# A nanobody against Enterocin A Immunity

The nanobody covers a largely helical patch of Enterocin A Immunity from Leuconostoc fallax, where nonpolar side chains lie among polar ones and loops border the helices.

Target sequence: MNKKDTALFSAIDIAYNDPDVKDNADLARILLNSAKALENGVNRQTIKTKLNNAIVGYSLTHNMKLPAAIVKLHQIISPSAEFSRGIPAIGQWLSR

Starting nanobody: QVQLVESGGGSVQPGGSLRLSCVVSGYTYSLEAVGWFRQVPGKGLEWVSGILWNSGTTYYADSVKGRFTISQDNAKNTVYLQMNSLKPEDTAMYYCAALITPGPSGGLDYYWGKGTQVTVSS

Modelled complex:
């Protein structure tokens, strides 16, 4: 894994080990699947897209509620964190 | 500012159909998803259906699968809920909600419409 892949893996691992996530079987499985795909050489942007979709799908089906650790992970992987917007100061900080 | 406007509610007989619309406007960040929820007075909010904006992936509660269809028109920033084979238990106030990210705080921001009434009675 290159440095960017390792950073993504570390971000997933931090969320996975959060107490509010560890006891949530659905969220834990989503994160584990993403980490395994990254270890197996799946493209990092593909993983980010699939992980983002899984997080958002979970939020929809659970009354739009997420543990704070998952919200933080979403901020790191979301398309808006990756793309330039009309609000560069906030976006630049989040996409670092 | 973000606004969600529902429309298309009304009264129908059992077995009838209605199409709800939700127009999402005023956002400057990414629209991630739109969901439909419903509420009968004195009861909790019930999730009905949702759609992921970019992928088009759809979700349905078991109580509406096969009868309701969620769809989107990206050009109009509009989500539709086609409701077929309506039953009296579908009577409720229907709300759309949009997940728009990131917000100014860097969090997930959930925005709600004011609702549209659906009444199914014989």
């Amino acid at each position: 894994m290159n440095k960017k892949d390792t950073a993504l893996f570390s971000a997933i691992d931090i969320a996975y080990n959060d107490p509010d996530v560890k006891d949530n079987a659905d969220l834990a499985r989503i994160l584990l699947n993403s980490a395994k795909a990254l270890e197996n050489g799946v493209n990092r942007q593909t993983i980010k897209t699939k992980l983002n979709n899984a997080i958002v799908g979970y939020s929809l089906t659970h009354n739009m509620k997420l543990p704070a650790a998952i919200v933080k992970l979403h901020q790191i992987i979301s398309p808006s964190a990756e793309f330039s917007r009309g609000i560069p100061a906030i976006g630049q900080w989040l996409s670092r | 500012q973000v606004q969600l406007v529902e429309s298309g509610g009304g009264s129908v007989q059992p077995g009838g159909s209605l199409r709800l619309s939700c127009v999402v406007s005023g956002y400057t960040y990414s629209l991630e998803a739109v969901g439909w929820f419903r509420q009968v007075p004195g009861k909790g909010l019930e999730w009905v259906s949702g759609i992921l904006w970019n992928s088009g992936t759809t979700y349905y509660a078991d109580s509406v699968k096969g009868r309701f269809t969620i769809s989107q028109d990206n050009a109009k920033n509009t989500v539709y809920l086609q409701m077929n084979s309506l039953k009296p238990e579908d009577t409720a106030m229907y709300y759309c909600a949009a997940l728009i990210t990131p917000g100014p705080s860097g969090g997930l921001d959930y925005y709600w419409g004011k609702g549209t009434q659906v009444t199914v009675s014989s």

Numbering runs sequentially along each chain, rather than by an antibody scheme. All structures and effects of mutations here are computed, not measured. Each trial mutates the nanobody and is compared with the working design, the best so far.

## Trial 1: T to R at position 101, G to V at 107, Y to F at 110

What happens to predicted binding with these CDR3 mutations? It decreases.

Binder T101 rests against target H74, whereas the longer R101 only grazes it. F110 still touches target S59 and M64 but lacks the hydroxyl for tyrosine's hydrogen bond to S59. The pose shifts and binder L108 loses target L66, so several losses may contribute. The starting design stays.

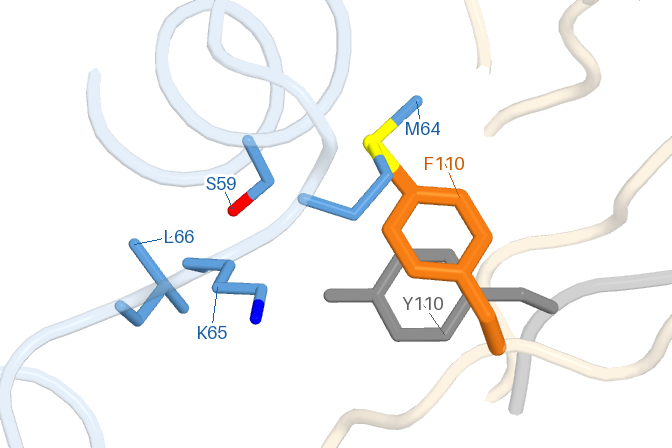
Y to F at position 110 beside target S59 and M64, with the old side chain gray, the new one orange and target residues blue. Here and below, any dashes link polar atoms that lie close in one sampled model; the text follows the consensus of the predictions, so the two can differ.

## Trial 2: V to Y at position 34, G to M at 50, L to Q at 108

Is this variant predicted to bind more weakly or more strongly? Much more weakly, with no reliable pose.

Binder L108, in CDR3, sits against target L66, V71 and H74, a mostly nonpolar cluster that probably suits glutamine poorly. The other mutations add bulk near target L60. None is kept.

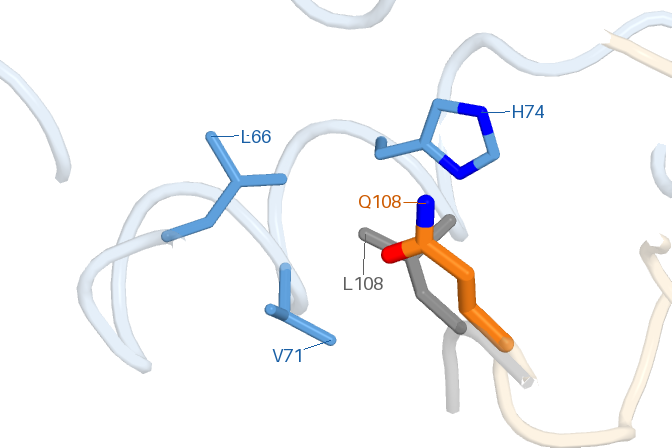
L to Q at position 108, overlaid on the earlier pose near target L66, V71 and H74.

## Trial 3: I to L at position 51, T to N at 101, L to V at 108

In which direction do these mutations push predicted binding? Sharply downward, and the variant is dropped.

No dependable pose emerges, so explanations rest on the old contacts. Valine at binder position 108 stays nonpolar but may be too short to span leucine's site, while N101 puts a more polar group where threonine meets target H74.

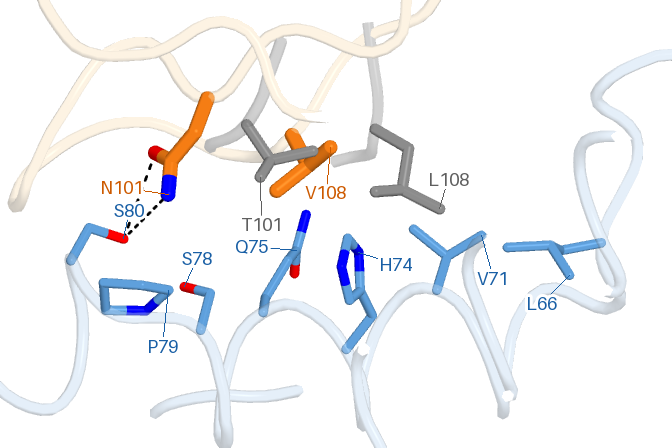
L to V at position 108 and T to N at 101, with target L66, V71 and H74.

## Trial 4: L to Y at position 52, A to P at 98, L to P at 99, G to P at 106

Is the predicted result better, worse or a tie? Far worse, with no convincing placement.

Binder L52 and L99 both cover target V56, and the backbone of binder G106 hydrogen-bonds to target Q75. The prolines could distort CDR3 and disrupt that bond, while tyrosine may crowd the helix. The working design is unchanged.

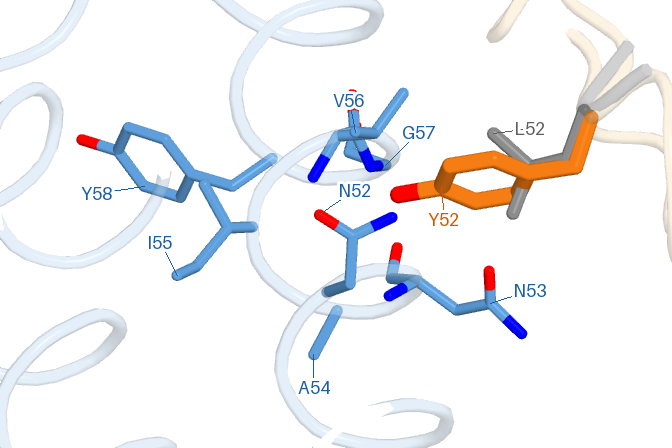
L to Y at position 52, superimposed on the earlier pose beside target N53 and V56.

## Trial 5: E to F at position 32, G to R at 35, T to V at 101, P to V at 102

What becomes of predicted binding when CDR1 and CDR3 change this way? It falls steeply, leaving no trustworthy pose.

The set removes the glutamate that hydrogen-bonds to target N52, alters the residues against target H74 and S80, and puts a long, charged arginine near target L60. No single cause can be picked out, and the set is discarded.

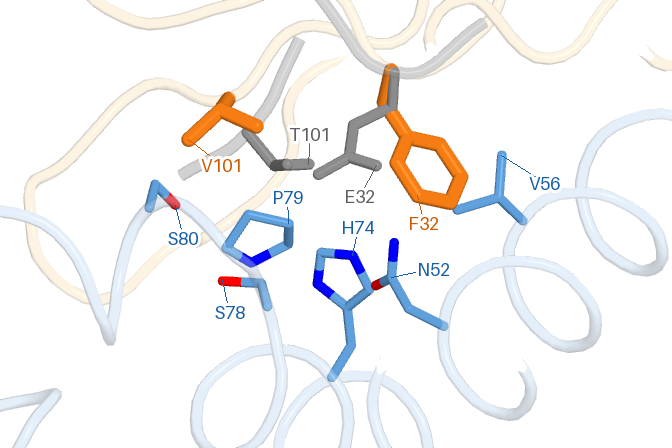
E to F at position 32 and T to V at 101, laid onto the earlier pose near target N52 and H74.

## Trial 6: G to R at position 35, L to Y at 52

Would this pair be expected to weaken binding or strengthen it? Weaken it greatly; again the pose is unresolved.

Both mutations appeared in earlier sets, and together they suffice for a large predicted loss. Each enlarges a residue facing the target stretch from N53 to L60, so crowding is plausible, though either could be responsible. Neither is kept.

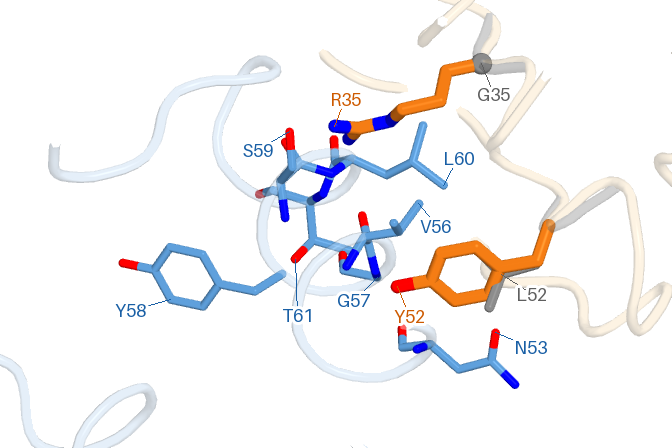
L to Y at position 52 and G to R at 35, overlaid on the earlier pose beside target N53, V56 and L60.

## Trial 7: S to R at position 30, Y to P at 110

Which way does predicted binding move? Upward.

In CDR1, the longer R30 reaches target P79. In CDR3, P110 gives up the hydrogen bond to target S59 but stays against M64, and binder L99 moves from target V56 to M64. That hydrogen bond therefore looks dispensable, and nonpolar cover of the methionine may compensate. Both mutations enter the working design.

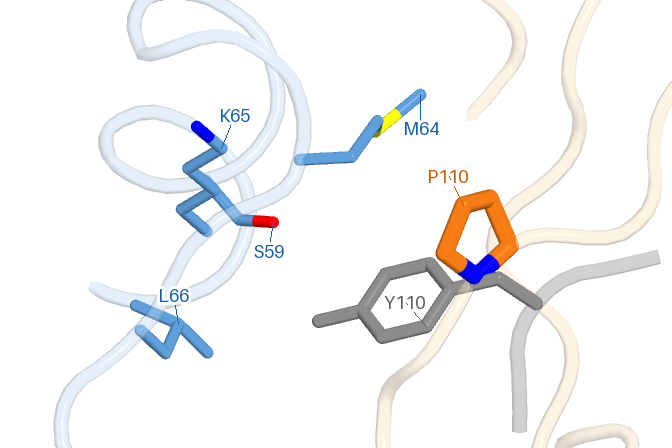
Y to P at position 110, with target S59 and M64.

## Trial 8: Y to F at position 29, R to K at 30, G to A at 50, G to A at 107

Do these conservative mutations rate as better, worse or a tie in the prediction? Far worse.

Binder Y29 and R30 both lean on target P79, and neither replacement does. The alanines add contacts with target L60 and Q75, but binder Y59 loses L60. Even small additions may displace a neighbor. The set is dropped.

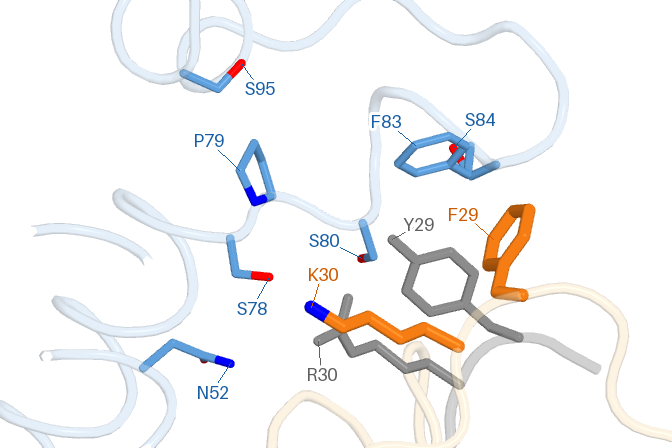
Y to F at position 29 and R to K at 30, near target S78 and P79.

## Trial 9: G to F at position 50, I to V at 51, L to P at 52, Y to D at 59

What happens to modelled binding with this CDR2? It drops heavily, and no credible pose remains.

Binder Y59 lies across target G57, L60 and T61, a surface that a short, charged aspartate would cover poorly. F50 may crowd L60, and P52 replaces the leucine against target N53 and V56. Nothing carries forward.

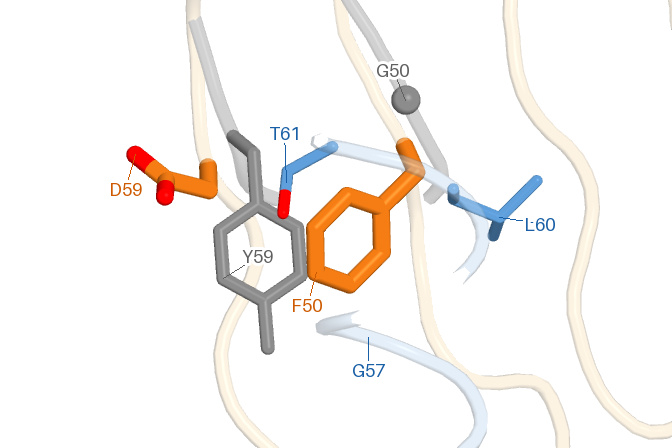
G to F at position 50 and Y to D at 59, placed on the earlier pose by target G57, L60 and T61.

## Trial 10: A to F at position 33, V to L at 34

Is weaker or stronger binding predicted for this CDR1 pair? Weaker.

Binder A33 touches target L60, and F33 extends to V56 and M64 as well. Framework F37 and W47 gain contact with L60, while binder L99 trades M64 for V56. The broader contact does not explain the decline, and the pair is left behind.

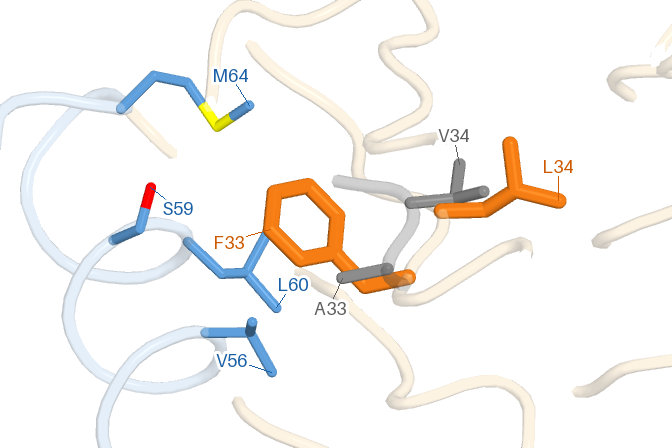
A to F at position 33 and V to L at 34, beside target V56, L60 and M64.

## Trial 11: S to D at position 55, P to Y at 104, G to P at 107

Where do these mutations send predicted binding? Up.

The new residues only brush the target, and the gains appear elsewhere: binder N54 hydrogen-bonds to target N53, binder A97 meets M64, and binder L99 regains V56, although binder L108 loses L66. Moving a proline within CDR3 may settle the loop into a better shape. All three join the working design.

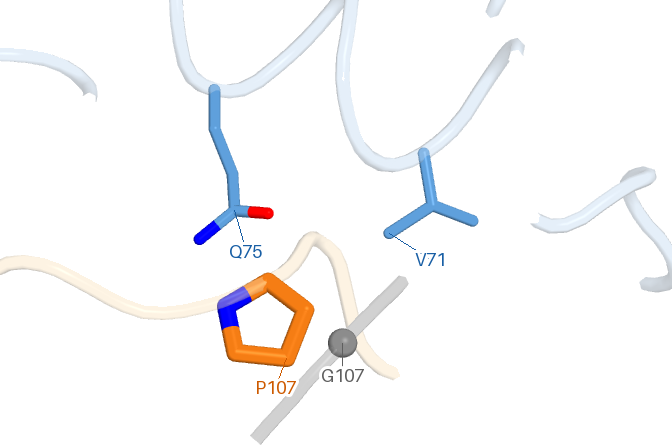
G to P at position 107, near target V71 and Q75.

## Trial 12: L to Y at position 99, Y to T at 104, P to W at 110

Does the prediction call this CDR3 better, worse or tied? Far worse.

W110 hydrogen-bonds to target S59 and touches L60 and M64, but Y99 leaves M64 for H74. The pose shifts, pulling binder A97 off target M64 and binder F37 off N63. The larger rings may pry this region apart. The working design stands.

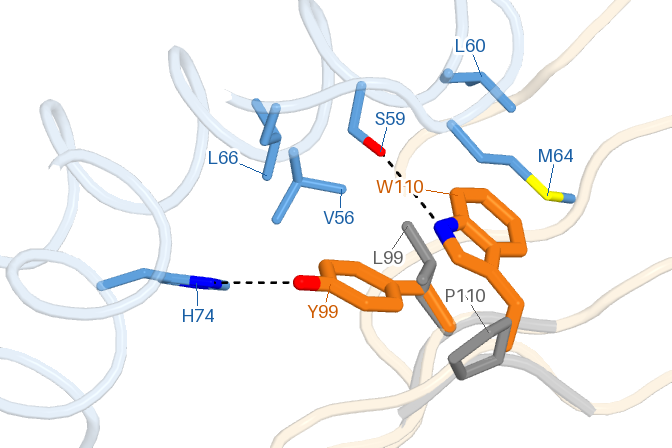
L to Y at position 99 and P to W at 110 near target S59 and M64, with the old binder laid onto the new pose.

## Trial 13: E to V at position 32, G to P at 103, S to T at 105, P to E at 110

How does predicted binding respond? It decreases greatly, with no dependable pose.

Glutamate at binder position 110 would put a charge against nonpolar target M64. V32 cannot make the old side-chain hydrogen bond to target N52, and P103 may constrain CDR3 awkwardly. These mutations are set aside.

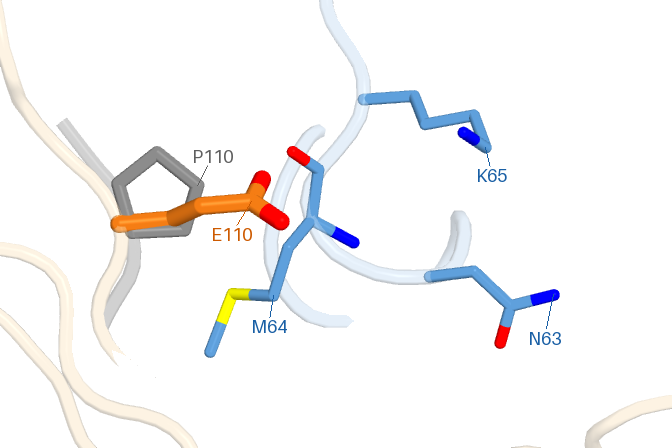
P to E at position 110, overlaid on the earlier pose beside target M64.

## Trial 14: G to S at position 35, D to S at 55, L to M at 108

Should this variant bind more weakly or more strongly, as modelled? Far more weakly.

M108 keeps target H74 and adds V71, while S35 brings a polar group against target M64. Binder Y59 loses target T61 and binder L99 loses V56. Filling the space at position 35 may unseat these neighbors, but that effect is not isolated. None is retained.

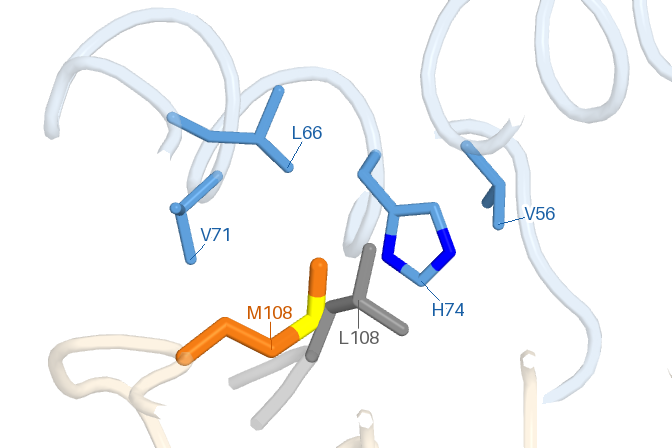
L to M at position 108, with target V71 and H74.

## Trial 15: Y to R at position 29, E to F at 32, S to T at 105, D to Q at 109

In which direction does this set move predicted binding? Upward.

Binder E32 hydrogen-bonds to target N52 and touches V56. F32 loses the bond but spreads its ring across N52, V56 and H74, and binder P107 settles against target Q75. The other new residues make little contact. The ring is a plausible contributor, though its presence in trial 5 shows that it guarantees nothing. All four enter the working design.

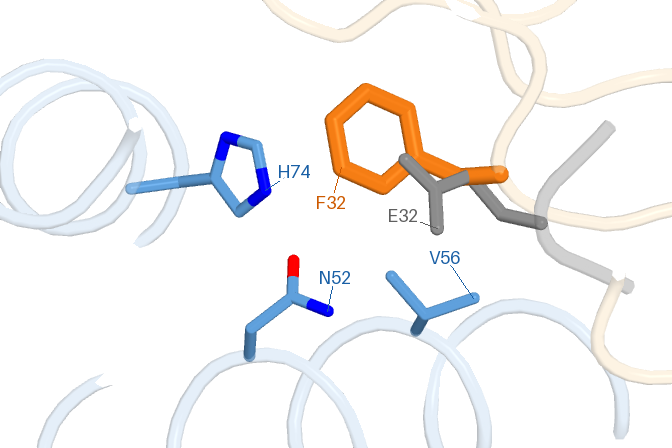
E to F at position 32, with target N52, V56 and H74.

## Trial 16: F to L at position 32, A to N at 97, L to I at 99, L to Y at 108

Better, worse or a tie in predicted binding? Far worse.

L32 keeps only target V56, and Y108 exchanges target H74 for L66 and V71. Binder I99 adds target L60, but N97 puts a polar amide against M64, and binder P107 loses Q75. New contacts from binder P102 to H74 and Q75 apparently do not compensate. The set is dropped.

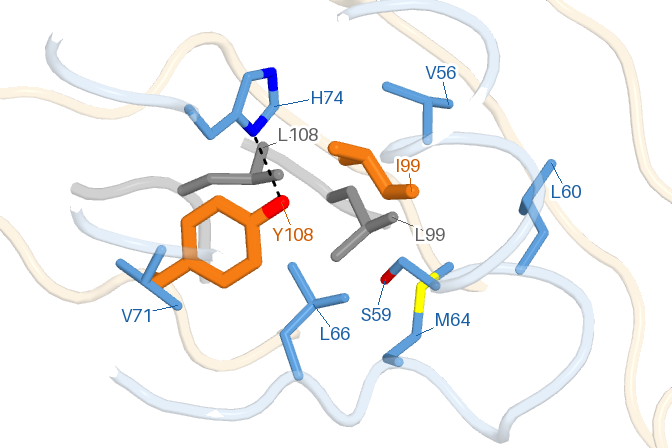
L to Y at position 108 and L to I at 99, among target V56, M64, V71 and H74.

## The resulting design

The best design comes from trial 15 and includes the mutations of trials 7 and 11. It is predicted to bind far better than the start, with a confidently modelled interface.

Final nanobody: QVQLVESGGGSVQPGGSLRLSCVVSGYTRRLFAVGWFRQVPGKGLEWVSGILWNDGTTYYADSVKGRFTISQDNAKNTVYLQMNSLKPEDTAMYYCAALITPGYTGPLQPYWGKGTQVTVSS

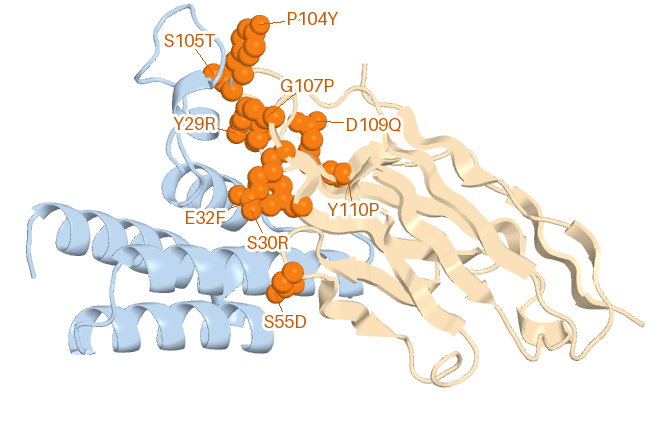
The final complex, with the target pale blue, the binder pale orange and side chains that differ from the start as orange spheres.

## What this target wants

Every trial combines mutations, so preferences at single positions are inferences. The predictions favor nonpolar cover of target V56, L60 and M64. Binder A97, L99 and P110 surround M64 along with framework F37 and W112. Binder L52 and L99 cover V56, while small A33 and aromatic Y59 meet L60.

Toward target H74 and Q75, they favor an aromatic ring at binder position 32, leucine at 108 and proline at 107. Hydrogen bonds run from binder N54 to target N53 and from binder W47 to the backbone of target L60, while the original bonds to N52 and S59 appear expendable.

The predictions disfavor sets that replace binder G35, G50, L52, L99 or L108, or that put polar or charged side chains against target M64. Extra bulk deserves caution even when it adds contacts, since it may displace neighbors that already fit.